A glutamine stands out from the first helix of the bacterial hydrogenase maturation factor HypA, a polar side chain in a site that also offers aliphatic surface and acidic groups. HypA is the target here, and the binder is a nanobody. All structures are models, and the effects on binding are estimated from them without any experimental test.

Target sequence: MHEMGIAQQLVTIALDAIPDDIENPRVEKMNLRIGKLAAVVAHSLSFCLEVITRNTPLEGAELIIDEVPVCLHCESCNHEWQTDTPAFGCPACKNGQVTMISGREIEISSIELADDQTIEK

Starting nanobody: EVQLVESGGGVVQPGGSLRLSCAASGFTSRLYIMLWYRQAAGIERELIATIWSKGYTLYVDSVKGRFTISRDNSENTMYLQMNSLRAEDTGLYYCARTEYSGSFTTYWGQGTLVTVSS

The predicted pose of the binder on its target:
Amino acid sequence: MHEMGIAQQLVTIALDAIPDDIENPRVEKMNLRIGKLAAVVAHSLSFCLEVITRNTPLEGAELIIDEVPVCLHCESCNHEWQTDTPAFGCPACKNGQVTMISGREIEISSIELADDQTIEK
Amino acid sequence: EVQLVESGGGVVQPGGSLRLSCAASGFTSRLYIMLWYRQAAGIERELIATIWSKGYTLYVDSVKGRFTISRDNSENTMYLQMNSLRAEDTGLYYCARTEYSGSFTTYWGQGTLVTVSS
Repeated sequence: MHEMGIAQQLVTIALDAIPDDIENPRVEKMNLRIGKLAAVVAHSLSFCLEVITRNTPLEGAELIIDEVPVCLHCESCNHEWQTDTPAFGCPACKNGQVTMISGREIEISSIELADDQTIEK
Repeated sequence: EVQLVESGGGVVQPGGSLRLSCAASGFTSRLYIMLWYRQAAGIERELIATIWSKGYTLYVDSVKGRFTISRDNSENTMYLQMNSLRAEDTGLYYCARTEYSGSFTTYWGQGTLVTVSS
């Protein structure tokens, strides 16, 4: 279960981000950055998170997923572009030396506590 | 240098109890999750209980109310208290630790056998 392992990692980071001095913390939102090429099925990840957050401050939190586009860099001419497809030739110079600078992210950007609680980010 | 060593497995009758231990050594990250998995013959390893570095716990439905995960004050030893054992609880029980140190890495123990038979 690829998504379950990812969910475990995200919850570990999210729980660590909750300040220790908040009594009975309750998280309302988890904001995630998920790259298009991260090989993550969003509804499967959401289901795994619902299961593993039970009886934690994250239970019931709304999951907000920001899908990160694939951005590429040409090593020959320094052109950068965004693509929806796996074709990776440089559109400016037709050179084949291309690197990926975004599109594989699996990370938490922030968590949001209930209105009567605050967290610094 | 890091090591997870399970102990406490054995043979027990239905309705009985066992306490498993997982001794962790050499780990330094404060950002981790400790887990118990079990594997019955012919079945893939299944997660049964979790304890997070901040002390939160999770159980799968099949063990909820019967099993309790905990750890000692040093956080070097994790326990699984297993009560009201059933034949379907028979299997090899693994301790695991996933910790962050620049990236997440999962470490596994060797397993301890639990047999529940009449």

Residues are numbered sequentially along each chain, not by an antibody scheme. At the start, the nanobody's CDR1 lies along target Gln8, Thr12 and Asp16, and its CDR3 meets Gln9, Thr12 and Ile13 on the same helix. CDR2 stretches from that helix to target Asp20, Ile52, Thr56 and Pro57. Each round makes an edit to the template, meaning the best nanobody so far.

Round 1 makes p.Tyr56Ile in CDR2, where the tyrosine rests against target Leu15, Thr56 and Pro57. The variant is predicted to bind far more weakly and is set aside. It cannot be placed reliably on HypA, so its contacts are unknown. A short, branched side chain probably cannot span the helix and the neighboring loop as the ring does.

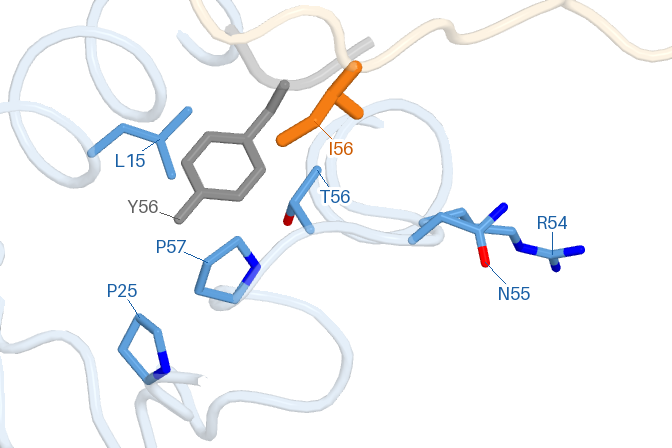
The p.Tyr56Ile edit, with the old side chain in gray, the new one in orange, and target Leu15, Pro25, Arg54, Asn55, Thr56 and Pro57 in blue. Each close-up shows one of several predicted models, with close polar atoms joined by dashes; some don't hold up in repeat predictions, and the text doesn't count them.

In round 2, p.Leu31Arg replaces a CDR1 leucine that lies against target Thr12 and Asp16. The calculation strongly disfavors it, and the template stays. No dependable binding geometry emerges. Although arginine could in principle pair with the aspartate, the result suggests that this spot suits an uncharged, hydrophobic side chain.

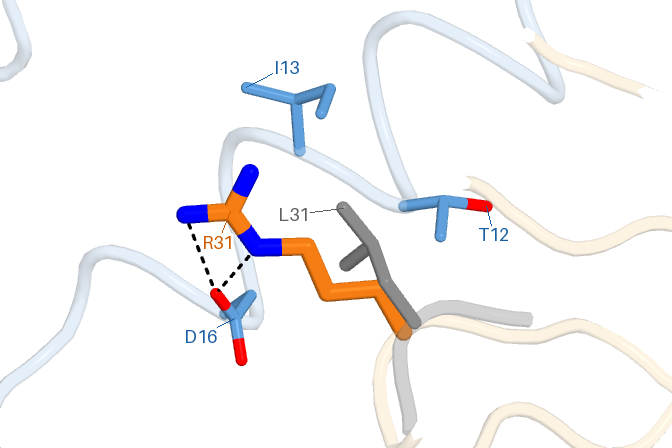
The p.Leu31Arg edit beside target Thr12, Ile13 and Asp16.

Round 3 moves to CDR3 with p.Phe104Leu, at a ring that covers target Gln9, Thr12 and Ile13. Computed binding goes down sharply, so phenylalanine is retained. The model leaves this variant's position on the target uncertain. Leucine is also hydrophobic, which points to the ring's size and flat face as the likely missing features.

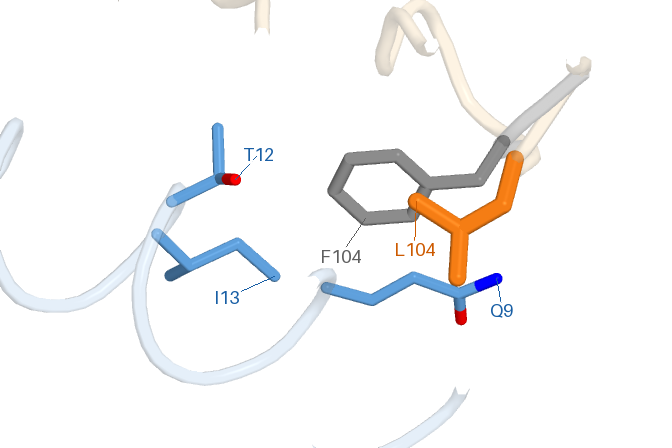
The p.Phe104Leu variant laid onto the template's pose, with target Gln9, Thr12 and Ile13.

Round 4 tests p.Leu35Asn in CDR1, where the leucine only grazes target Gln8. This edit is predicted to stabilize the complex and enters the template. Asn35 forms a hydrogen bond with that glutamine, as does binder Thr50, while binder Trp52 bonds to its backbone and gains contact with target Ile52. In exchange, binder Lys54 loses its hydrogen bonds to the backbone of target Leu15 and Asp16, along with its packing against Asp16. A compact amide seems a better partner for the glutamine than a hydrocarbon, though the surrounding shifts may contribute.

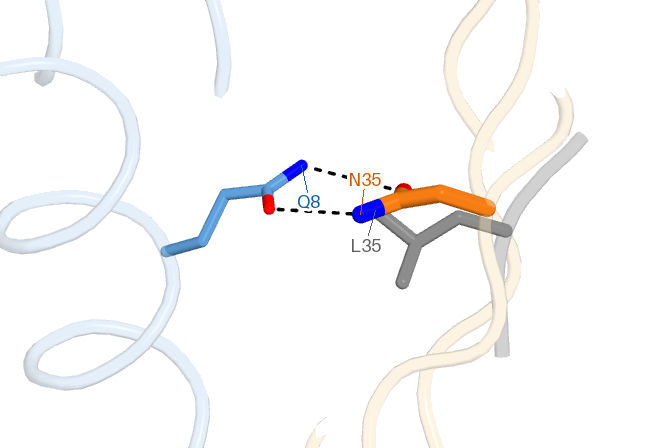
The p.Leu35Asn edit next to target Gln8.

In round 5, p.Thr50Phe changes the CDR2 threonine that now hydrogen-bonds to target Gln8. The variant is expected to be a stronger binder and becomes the template. Phe50 lies against target Gln8 and Ile52, and binder Leu58 picks up target Val51. Some packing is lost, between binder Ile33 and target Thr12 and between binder Trp52 and target Gln8. A ring bridging the two target helices is apparently worth more than these contacts and the threonine's hydrogen bond.

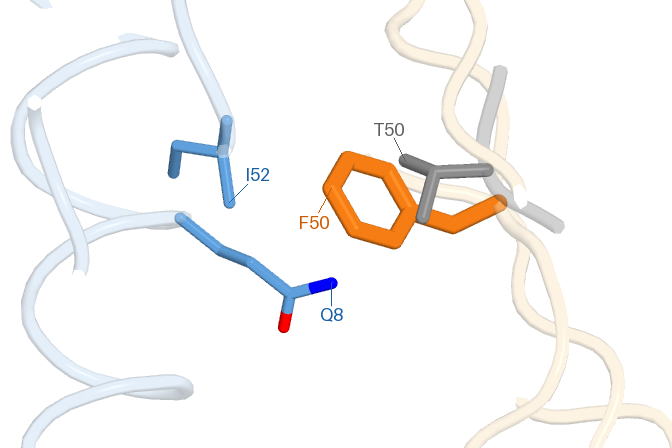
The p.Thr50Phe edit with target Gln8 and Ile52.

Round 6 makes p.Leu58Tyr, at a CDR2 leucine in contact with target Val51 and Ile52. Computed binding goes up, and the edit is carried forward with Asn35 and Phe50. Tyr58 has the same partners as the leucine, so the contacts alone do not explain the gain. Its broader face may cover this aliphatic patch more fully.

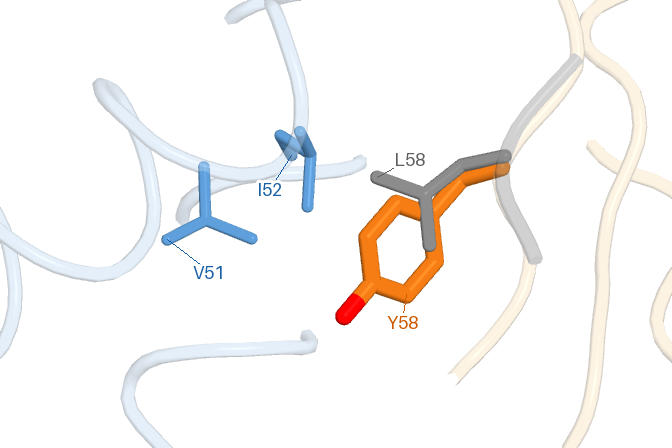
The p.Leu58Tyr edit alongside target Val51 and Ile52.

Round 7 applies p.Tyr56Leu to the tyrosine spanning target Leu15, Thr56 and Pro57. The edit is disfavored by the calculation and is dropped. Leu56 still meets target Leu15 and Thr56 but no longer reaches Pro57. Aromatic rings often stack well against proline, and losing that contact plausibly accounts for the cost.

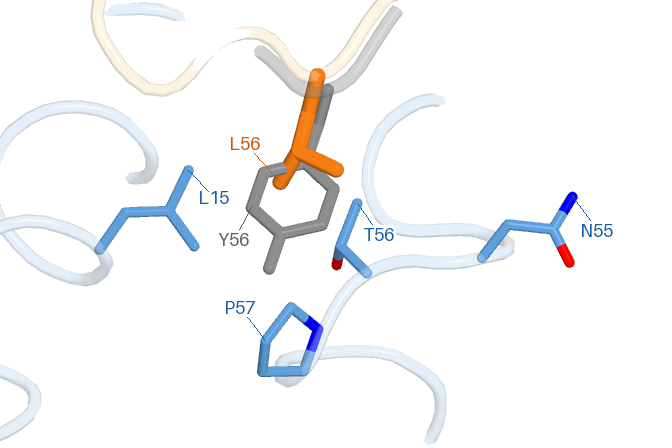
The p.Tyr56Leu edit among target Leu15, Asn55, Thr56 and Pro57.

In round 8, p.Tyr32Gln alters a CDR1 residue that just brushes target Thr12. The variant is predicted to bind more weakly, leaving the template as it is. Gln32 is equally marginal to the interface. Binder Leu31 and Ile33 actually gain contact with target Thr12, and binder Lys54 recovers its hydrogen bond to the backbone of target Leu15. These changes do not account for the decline; the tyrosine may help to support its own loop.

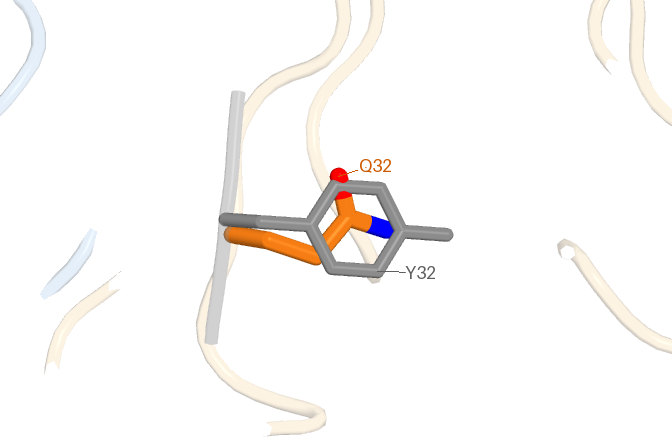
The p.Tyr32Gln edit, with no target residue near enough to be drawn.

Round 9 tries p.Phe104Leu on the updated template, whose phenylalanine still covers target Gln9, Thr12 and Ile13. The edit is predicted to destabilize the complex greatly and is not kept. Of those partners, Leu104 retains only Gln9, which binder Tyr100 now touches too. As in round 3, leucine appears too small to cover this stretch of helix, and the edits adopted in between do not make up for it.

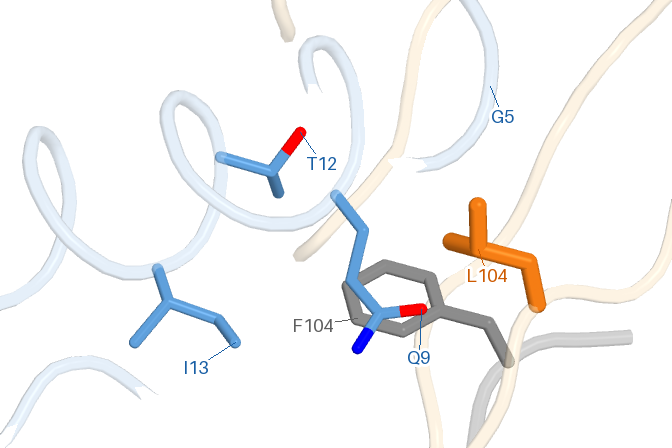
The p.Phe104Leu edit with target Gly5, Gln9, Thr12 and Ile13.

Round 10 introduces p.Arg30Ser in CDR1, where the arginine forms a salt bridge with target Asp16. Computed binding is essentially unchanged, and the template keeps its arginine. Ser30 makes no lasting contact with HypA. The salt bridge therefore seems to add little, perhaps because water competes for both charges and a flexible side chain is costly to hold still.

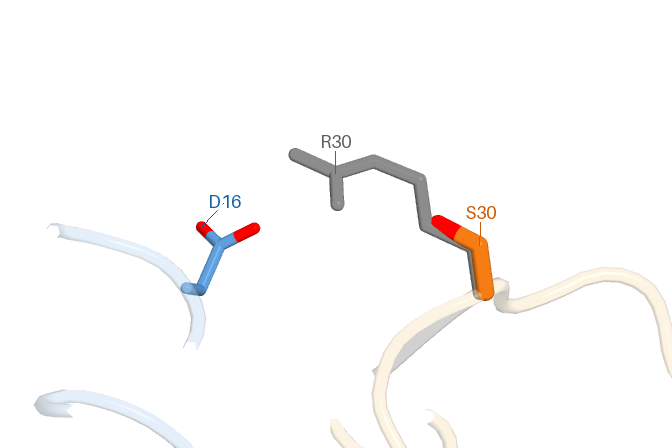
The p.Arg30Ser edit near target Asp16.

In round 11, p.Tyr56Thr exchanges the ring lying on target Leu15, Thr56 and Pro57 for a threonine. The result is expected to be a much weaker binder and is discarded. The new side chain only skims target Asn55 and Thr56. Binder Trp52 also loses its hydrogen bond to the backbone of target Gln8, and binder Lys54 comes away from target Leu15. A hydroxyl without the ring appears insufficient, and the lost bulk may unsettle neighboring parts of CDR2.

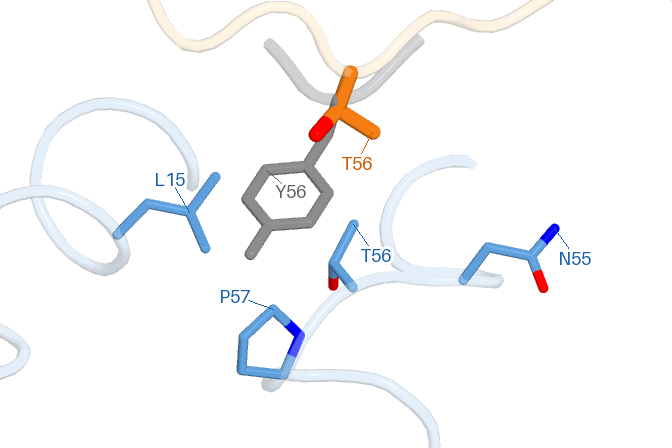
The p.Tyr56Thr edit with target Leu15, Asn55, Thr56 and Pro57.

Round 12 makes p.Tyr56Arg, again at the tyrosine that contacts target Leu15, Thr56 and Pro57. Computed binding goes down steeply, and tyrosine stays. Arg56 rests on target Thr56 alone. Length is probably no substitute for shape here, since a flexible, charged side chain is a poor match for leucine and proline surfaces.

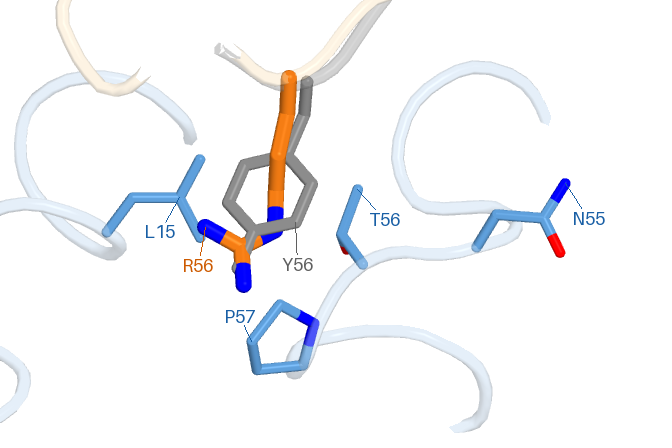
The p.Tyr56Arg edit beside target Leu15, Asn55, Thr56 and Pro57.

Round 13 tests p.Leu31Met, at a leucine that in the current template leans on target Asp16. The calculation has no clear preference, so the edit is not adopted. Met31 touches target Ile13 as well as Asp16, while binder Arg30 loses its salt bridge to that aspartate. Set against the arginine of round 2, this suggests that the position tolerates a longer side chain if it remains nonpolar.

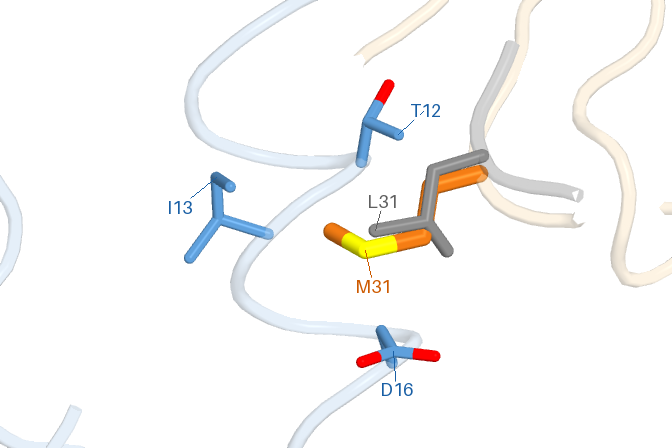
The p.Leu31Met edit with target Thr12, Ile13 and Asp16.

In round 14, p.Ile33Leu changes the branching of a CDR1 side chain that sits against target Gln8. The variant is predicted to bind about as tightly as the template, which is retained. Leu33 keeps the glutamine contact, although binder Lys54 stops packing against target Leu15. Either isomer seems to supply adequate hydrophobic bulk.

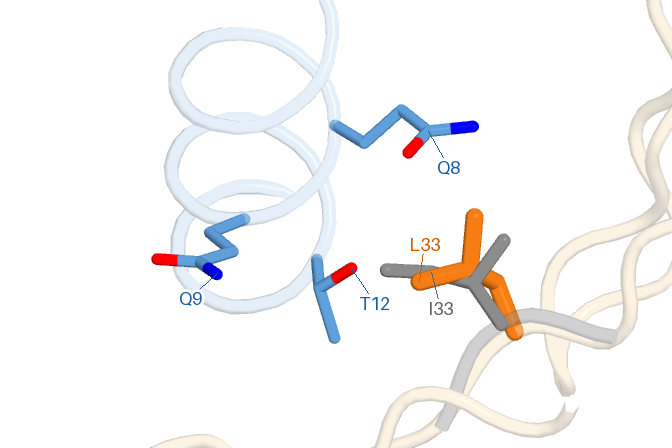
The p.Ile33Leu edit near target Gln8, Gln9 and Thr12.

Round 15 applies p.Asn35Tyr to the asparagine that hydrogen-bonds with target Gln8. The edit is predicted to destabilize the complex, and asparagine remains. Tyr35 also bonds to the glutamine and even adds packing against it, so the contacts give no explanation. Together with round 4, the result suggests a preference for a side chain that is small as well as polar, possibly because space is limited.

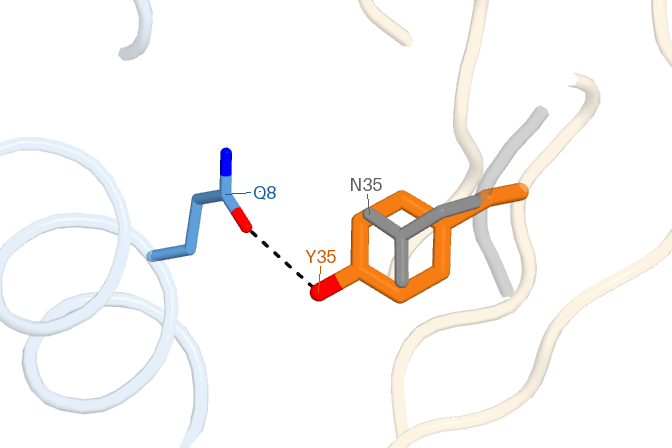
The p.Asn35Tyr edit next to target Gln8.

Round 16 makes p.Arg30Tyr, at the arginine paired with target Asp16. Computed binding holds about level, and the template is unchanged. Tyr30 finds no persistent partner on HypA. With serine and tyrosine both tolerated despite losing the salt bridge, this position probably contributes little.

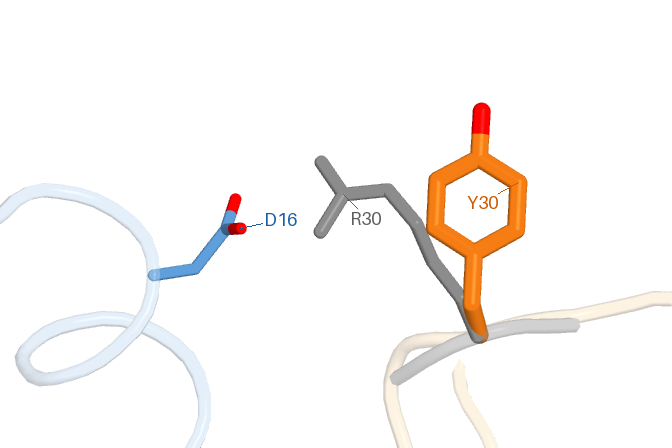
The p.Arg30Tyr edit with target Asp16.

The best design overall is the template from round 6, which carries p.Leu35Asn, p.Thr50Phe and p.Leu58Tyr. It is predicted to bind far more tightly than the starting nanobody, and its interface is modeled with confidence.

Final nanobody: EVQLVESGGGVVQPGGSLRLSCAASGFTSRLYIMNWYRQAAGIERELIAFIWSKGYTYYVDSVKGRFTISRDNSENTMYLQMNSLRAEDTGLYYCARTEYSGSFTTYWGQGTLVTVSS

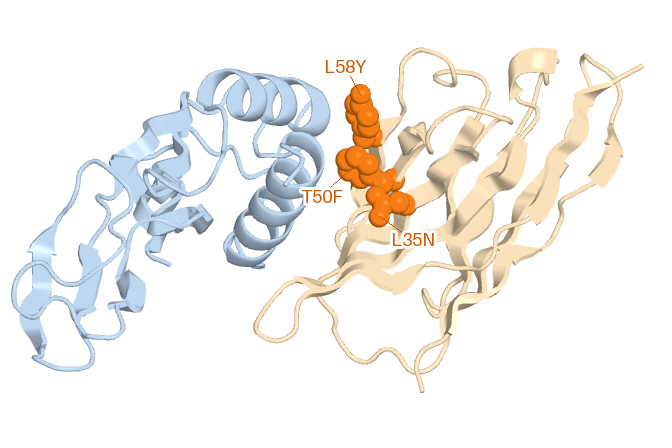
The whole final complex, with HypA in pale blue, the nanobody in pale orange and the side chains that differ from the start as orange spheres.

Against this face of HypA, the predictions favor broad aromatic coverage combined with a compact polar partner for target Gln8. Binder Asn35 supplies that partner. Binder Phe50 bridges target Gln8 and Ile52, Tyr58 covers target Val51 and Ile52, Tyr56 spans target Leu15, Thr56 and Pro57, and Phe104 lies across target Gln9, Thr12 and Ile13. Binder Trp52 contacts both helices, Lys54 pairs with target Asp20, Leu47 meets target Met4 and Tyr100 meets target Ile13, but no edit tests their importance.

Elsewhere on the binder, the calculations accept leucine or methionine at position 31, isoleucine or leucine at 33, and quite different side chains at 30. They disfavor arginine at 31, leucine or tyrosine in place of Asn35, and glutamine in place of Tyr32. Most consistently, they argue against giving up the aromatic rings at positions 56 and 104.